The target is the gamma subunit of sarcosine oxidase from Rhodobacterales.

Target sequence: MANPISALHEILRKVPSAGETAGVTLREIPSFHLTQIAAWPETLAEVSARVAQGLQEGGRAPAPGRVMALGDALMLRVEPLKYWLLSTDQPLQLPKISAEEGATLDISHARTLLSVSGPRAADLLMHYLPLDLREAAFAEGALASSAMHHVGVTLWRSGTEFHMALPRSFAATLTDLLCQSAQQYGLRLG

Starting binder sequence: SSEEELYELAKEYFEENDEDPKEVAKSFYEQNKGKFKMKQIFLHIMNIDDYGLDSSSVEDLYKELQ

Predicted starting complex, target first:
Amino acid sequence: MANPISALHEILRKVPSAGETAGVTLREIPSFHLTQIAAWPETLAEVSARVAQGLQEGGRAPAPGRVMALGDALMLRVEPLKYWLLSTDQPLQLPKISAEEGATLDISHARTLLSVSGPRAADLLMHYLPLDLREAAFAEGALASSAMHHVGVTLWRSGTEFHMALPRSFAATLTDLLCQSAQQYGLRLG
Amino acid sequence: SSEEELYELAKEYFEENDEDPKEVAKSFYEQNKGKFKMKQIFLHIMNIDDYGLDSSSVEDLYKELQ
Repeated sequence: MANPISALHEILRKVPSAGETAGVTLREIPSFHLTQIAAWPETLAEVSARVAQGLQEGGRAPAPGRVMALGDALMLRVEPLKYWLLSTDQPLQLPKISAEEGATLDISHARTLLSVSGPRAADLLMHYLPLDLREAAFAEGALASSAMHHVGVTLWRSGTEFHMALPRSFAATLTDLLCQSAQQYGLRLG
Repeated sequence: SSEEELYELAKEYFEENDEDPKEVAKSFYEQNKGKFKMKQIFLHIMNIDDYGLDSSSVEDLYKELQ
């Protein structure tokens, strides 16, 4: 059977790619598992602890505005009562969460994920996002919800890269804008 | 599952009603309160993140309607 074509296939195929000295490297993450978890204030601590422990023995859920790497997954605190669980290798195994304490939803098909890296990645992103993305202000494990051209996006730093989750319906438009702007720094597609 | 069914009902309702999201949430609750528990309904409203209602707004509405 044919594999699904990514939302970005046509845009990325047409982009000229710079050589080894590109200021920005941009890559679509083509396959991932993403689960959204919501809980109430009175259940959040127990629900989030159970999930974190299930991902990694002794694991702790992230504080607001943070990402935690737990086992082979990332746990992201995207809103005060809402987490995301992200895995690029294996489907996630979640503990049981009762309807009284929380709700879970597979949103893998609702988001497009990008990796943005390189010495000018922060400069590129700050053109569109009202955030200070320098390492001192947006360190490893930092996460923010923001808007790019009035579209809500989620951004975090993990390893040497920025990661962006874009609503799938706007992903082609937003990625095209990023690619156009990145040309001034030299764009490499990863 | 009943979780996925409730989410799809909520999503379709919000897609079909372009009114103020808070008012859409109230009417969705009124239509479904007897079929699902109140907390269940509101947690799935909270999971709909494309329609302009953040989790604290959902929590405030839940407390208002209790």

All structures and binding effects described here are computer predictions, not measurements.

Q: The starting binder is the reference, the best design so far, on which each candidate is built and judged. It has no reliably modelled position on the target, so its His44, in helix 3, has no known partner. Does His44→Gln leave predicted affinity intact?

A: Yes, predicted affinity is about the same. Glutamine offers hydrogen-bonding groups without histidine's ring, but the binder's placement remains uncertain. The reference stays as it is.

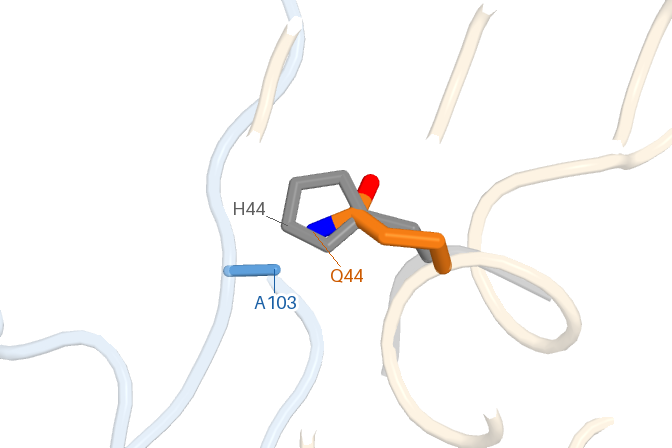
Binder His44→Gln near target Ala103, with the old side chain in gray, the new one in orange and target residues in blue. In every panel, a dashed line is a polar contact in that particular model; a bond that most other predictions lack is treated as absent in the text.

Q: Binder Asp49 lies in the loop after helix 3, with no dependable target contact. Does Asp49→Asn help or hurt predicted binding?

A: It hurts, and the substitution is dropped. Asparagine keeps the shape of aspartate while removing its charge, but without a trustworthy pose the loss cannot be traced to any interaction.

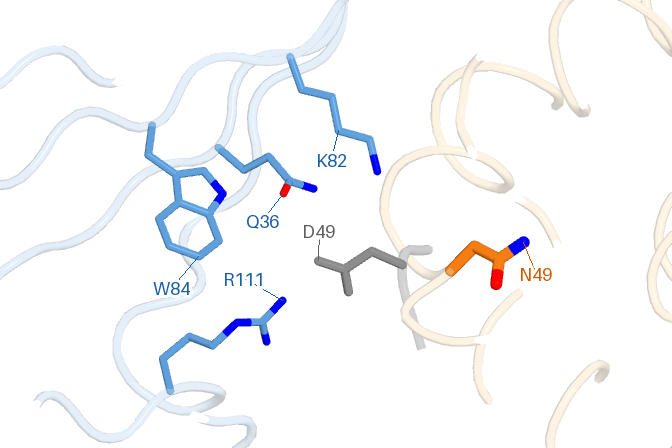
Binder Asp49→Asn with target Gln36, Lys82, Trp84 and Arg111.

Q: Binder Asn47, in helix 3, also lacks an established partner. Would ordering Asn47→Tyr be expected to give me a better binder than I have now?

A: No, the prediction is a worse binder. A large aromatic ring replaces a small amide, and the model still cannot settle where the binder sits. Asn47 stays.

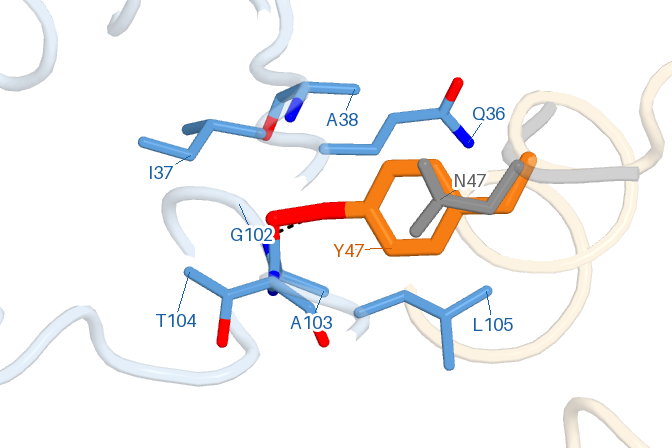
Binder Asn47→Tyr with target Gln36, Ala38, Ala103 and Leu105 among the surrounding residues.

Q: Binder Leu43 is in helix 3, and Asp50 and Asp54 are in the following loop, all without reliable contacts. Does predicted binding survive Leu43→Ser, Asp50→Glu and Asp54→Glu intact?

A: No, it weakens in the model, and the candidate is set aside. It gives up a hydrophobic side chain and lengthens two acidic ones. Because the substitutions come together and the placement stays unresolved, none can be singled out.

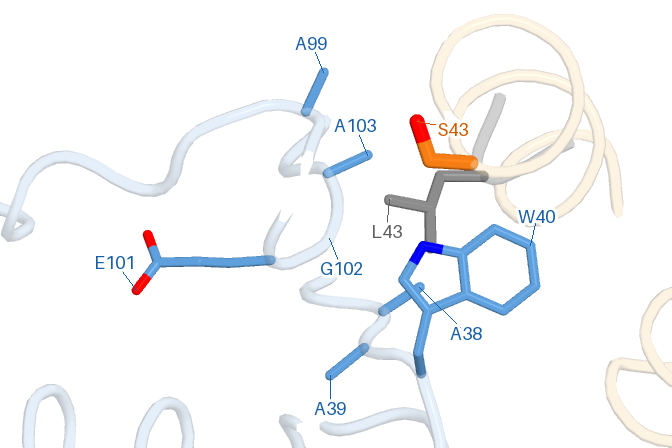
Binder Leu43→Ser with target residues including Ala39, Trp40, Gly102 and Ala103.

Q: Binder Ser55 sits in helix 4, with no partner that can be assigned. Is the Ser55→Pro variant expected to keep, gain or lose binding?

A: It is likely to lose binding, so serine remains. Proline has neither a hydroxyl nor a backbone NH to donate a hydrogen bond. That could matter, but the geometry is too uncertain to say.

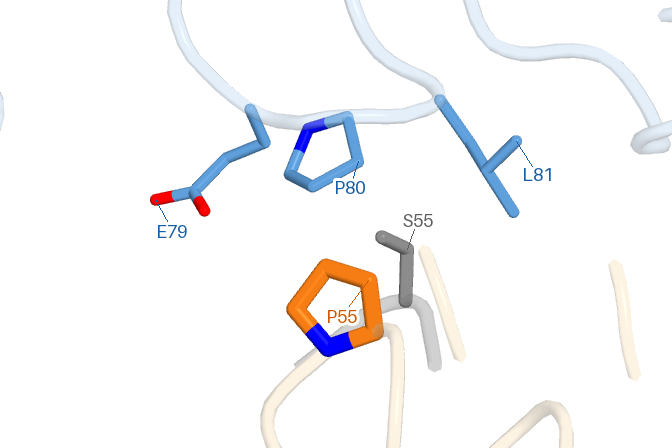
Binder Ser55→Pro with target Glu79, Pro80 and Leu81.

Q: Back in helix 3, binder Asn47 still has no defined contact. Does Asn47→Arg leave predicted affinity intact?

A: No, predicted affinity drops, and the reference is unchanged. Like tyrosine, arginine is much bigger than asparagine, which may hint at limited room, though there is no dependable complex in which to check.

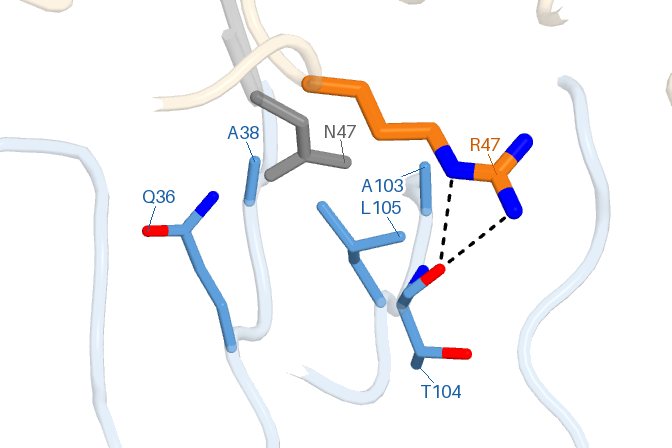
Binder Asn47→Arg with target Gln36, Ala38, Ala103, Thr104 and Leu105.

Q: Binder Glu59, in helix 4, has no known neighbor on the target. Does Glu59→Arg help or hurt in the model?

A: It hurts predicted binding and is not kept. Reversing the charge does not give the binder a definite site, and no contacts explain the decline.

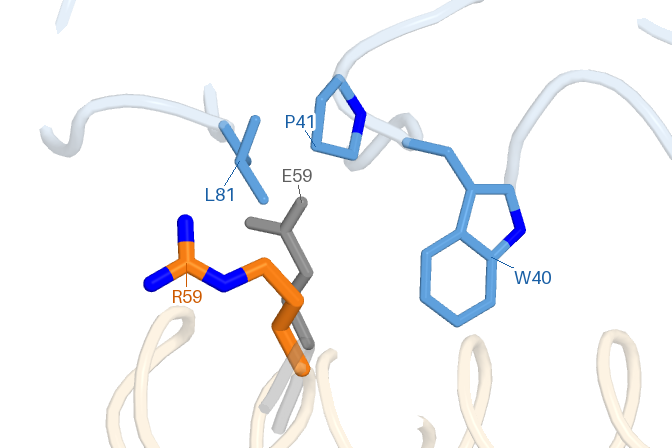
Binder Glu59→Arg with target Trp40, Pro41 and Leu81.

Q: What binder Leu43 touches from helix 3 is still unknown. Would ordering Leu43→Gln give me a better predicted binder?

A: No, a worse one is predicted, so leucine stays. Both candidates with a polar residue here have lost ground. This may reflect a preference for a hydrophobic side chain, but neither has a credible pose, and the serine came with other substitutions.

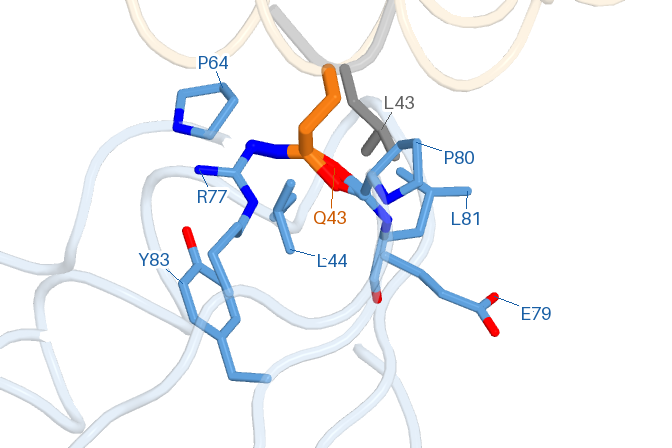
Binder Leu43→Gln, with the old binder laid onto the new pose, and target residues including Arg77, Glu79, Leu81 and Tyr83.

Q: Binder Ser55, Glu59 and Tyr62 all belong to helix 4, and none has a settled contact. Does modelled binding survive Ser55→Ile, Glu59→Pro and Tyr62→Lys intact?

A: No, it is predicted to weaken, and all three are discarded. A proline within the helix could distort it, but the placement remains doubtful and the effects cannot be separated.

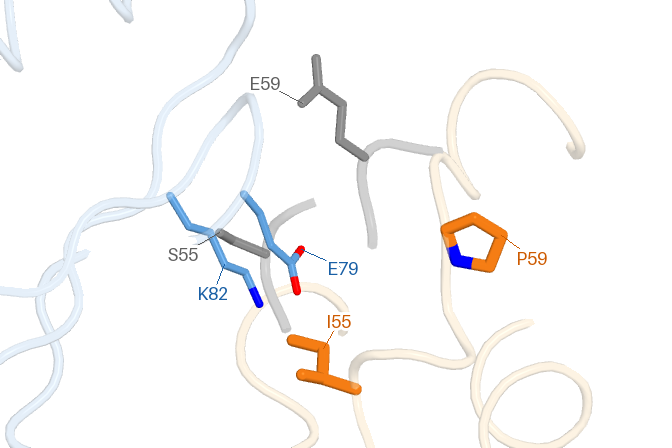
Binder Ser55→Ile and Glu59→Pro, with the old binder laid onto the new pose, and target Glu79 and Lys82.

Q: Binder His44 and Asn47 in helix 3, and Glu59 in helix 4, have no reliable partners in the reference. Is a variant with His44→Gln, Asn47→Gln and Glu59→Tyr expected to keep, gain or lose binding?

A: It is likely to gain binding, by a large margin, and it becomes the reference with all three substitutions.

The binder now has a well-defined position. Its Gln47 hydrogen-bonds to target Gln36 through both backbone and side chain, makes a hydrogen bond to the backbone of Ala103, and rests against Ala103 and Leu105. Binder Tyr59 lies against target Trp40, Pro41 and Leu81 and hydrogen-bonds to Glu42. Binder Gln44 only grazes target Ala103.

Glutamine is one carbon longer than asparagine, which may bring its amide within reach of the target's strands. Tyrosine suits a hydrophobic patch with a polar edge. Since His44→Gln made little difference alone, positions 47 and 59 are the likelier sources of the gain, but this candidate cannot divide the credit.

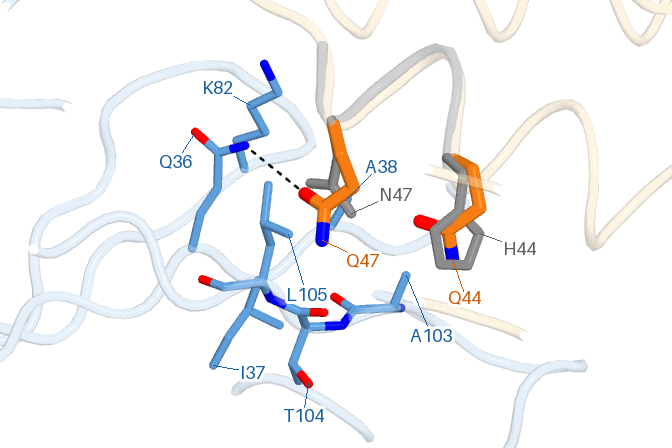
Binder Asn47→Gln and His44→Gln with target residues including Gln36, Ala38, Ala103 and Leu105.

Q: In the new reference, binder Leu43 in helix 3 touches target Ala39, Trp40 and Gly102. Does Leu43→Val leave predicted affinity intact?

A: Predicted affinity actually increases, and this candidate becomes the reference. Valine keeps the contacts with target Trp40 and Gly102 and trades Ala39 for Ala103. One helical turn away, binder Lys39 now leans on target Glu100 and forms a salt bridge with it.

A shorter hydrophobic side chain may let the helix settle more snugly against the small glycine and alanine residues here. Serine and glutamine, tried in the starting binder, lack that nonpolar character, so small size alone is probably not enough.

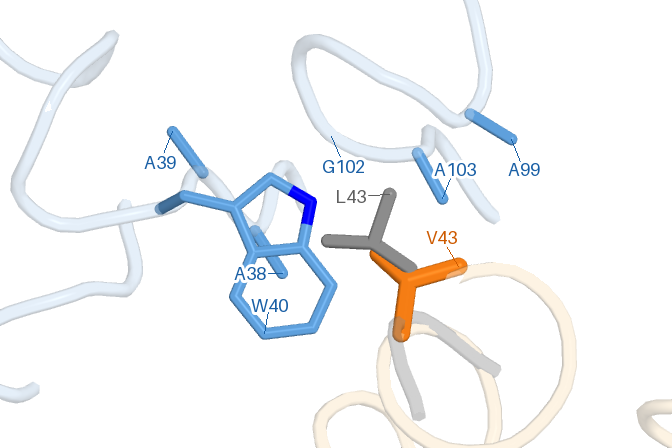
Binder Leu43→Val with target residues including Ala39, Trp40, Gly102 and Ala103.

Q: From helix 3, binder Gln47 hydrogen-bonds to target Gln36 and the Ala103 backbone, and touches Ala103 and Leu105. Does Gln47→Arg help or hurt predicted binding?

A: It hurts greatly, so Gln47 stays. Arginine preserves the backbone hydrogen bond to target Gln36, still touches Ala103 and reaches the backbone of Thr104. However, the side-chain bonds to Gln36 and the Ala103 backbone disappear, as does the contact with Leu105. Binder Lys39 also loses its close packing with target Glu100.

An amide can both donate and accept hydrogen bonds, whereas arginine's longer side chain only donates. It probably cannot serve the same partners.

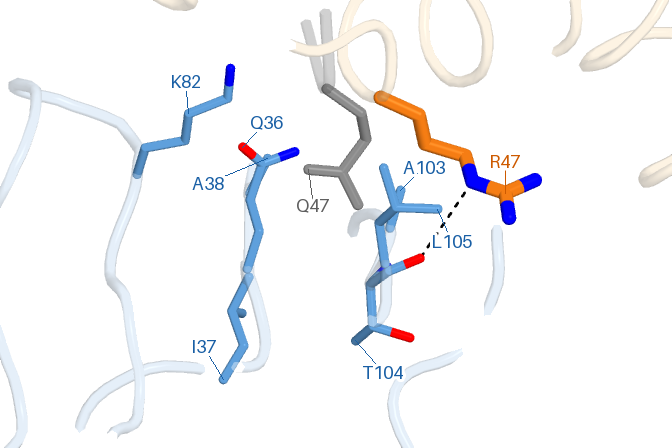
Binder Gln47→Arg with target residues including Gln36, Ala103, Thr104 and Leu105.

Q: Binder Asp49, in the loop, now forms salt bridges with target Lys82 and Arg111, but also lies near the negatively charged Glu79. Would ordering Asp49→Asn on this reference be expected to give me a better binder?

A: Yes, a better binder is predicted, and it becomes the reference. Asparagine gives up the salt bridges and instead hydrogen-bonds to target Gln36 and Lys82. Relief from repulsion by Glu79, along with these new bonds, plausibly outweighs the lost attraction.

The same substitution lowered predicted binding in the starting binder. Its benefit seems to depend on the rest of the interface holding the loop at this spot.

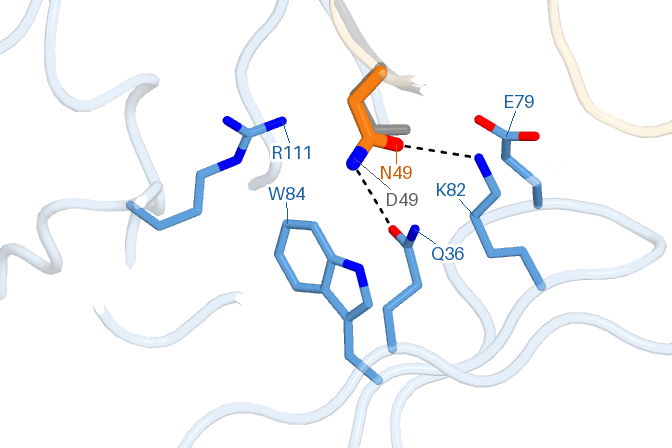
Binder Asp49→Asn with target Gln36, Glu79, Lys82, Trp84 and Arg111.

Q: Binder Gln47 still links helix 3 to target Gln36, Ala103 and Leu105. Does predicted binding survive Gln47→Val intact?

A: No, it weakens sharply in the model, and the reference stands. Valine retains the backbone bond to target Gln36 and nestles against Ala38, Ala103, Thr104 and Leu105, while binder Met46 gains contact with target Leu81. But valine's side chain cannot hydrogen-bond. In addition, binder Asn49 loses its bonds to target Gln36 and Lys82, and binder Lys39 loses its salt bridge to Glu100.

Extra nonpolar contact apparently cannot replace the amide, which may also hold neighboring residues in register.

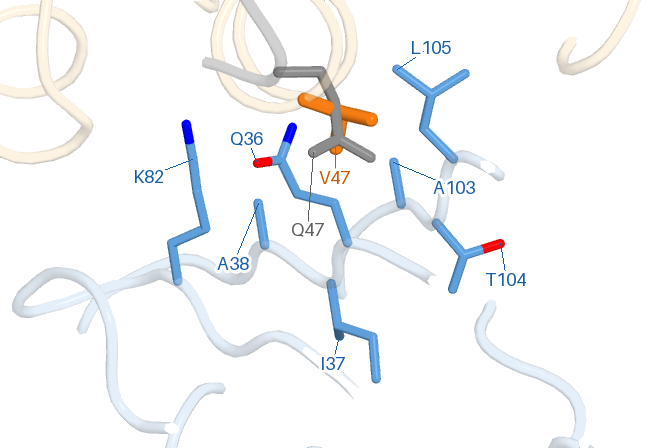
Binder Gln47→Val with target residues including Gln36, Ala38, Ala103, Thr104 and Leu105.

Q: Binder Gln47 in helix 3 engages target Gln36, Ala103 and Leu105. In the loop, binder Asn49 bonds to target Gln36 and Lys82, and Gly52 makes no lasting contact. Is a variant with Gln47→Thr, Asn49→Asp and Gly52→Phe expected to keep, gain or lose binding?

A: It is likely to lose a great deal, and none of the substitutions is kept. Thr47 holds only the backbone bond to target Gln36. Asp49 exchanges its hydrogen bonds for a salt bridge with target Arg111, and Phe52 finds no consistent partner.

Threonine is probably too short to stand in for glutamine, and aspartate undoes an earlier gain. Replacing a loop glycine could also strain the backbone. The share of each in the loss is unknown.

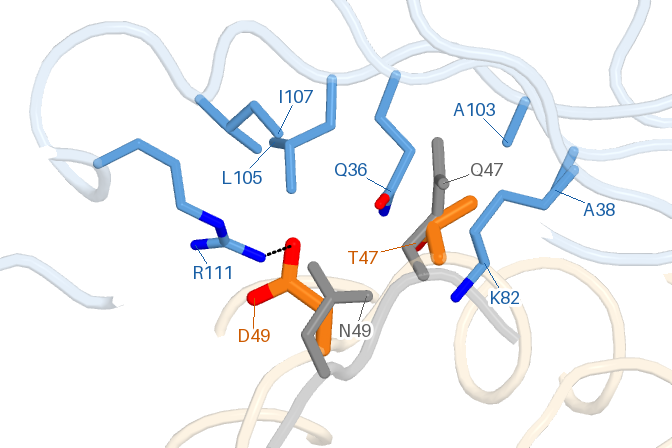
Binder Gln47→Thr and Asn49→Asp with target residues including Gln36, Lys82, Ala103 and Arg111.

Q: Which design comes out best overall?

A: The last reference, which carries Leu43→Val, His44→Gln, Asn47→Gln, Asp49→Asn and Glu59→Tyr. It is predicted to bind far better than the starting binder, and its interface is modelled with confidence.

Final binder sequence: SSEEELYELAKEYFEENDEDPKEVAKSFYEQNKGKFKMKQIFVQIMQINDYGLDSSSVYDLYKELQ

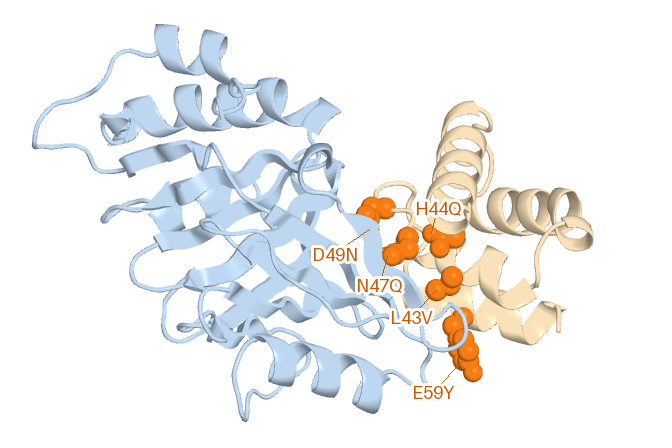
The whole final complex, with the target in pale blue, the binder in pale orange and the side chains that differ from the start as orange spheres.

Q: What does this target want from a binder?

A: The predictions most clearly favor glutamine at binder position 47, where its amide reaches target Gln36 and the Ala103 backbone. At 49 they favor neutral asparagine, once the binder is seated among the mixed charges of target Glu79, Lys82 and Arg111.

Around target Trp40 they favor hydrophobic surface, with a compact valine at binder position 43 and contacts from Met46, Tyr59 and Tyr62. Tyr59 also bonds to target Glu42, although it was never tested alone.

Several original binder residues complete the modelled interface. Lys39 pairs with target Glu100, Asp50 pairs with Arg111, Ser55 hydrogen-bonds to Glu79 and the Leu81 backbone, and Tyr7 touches Leu105. Position 44 appears to matter little.

The predictions argue most strongly against trading Gln47 for a long charged or short branched side chain, and also against restoring the acid at 49. With less certainty, because those candidates lacked a reliable pose, they disfavor polar residues at 43, arginine at 59 and proline in helix 4.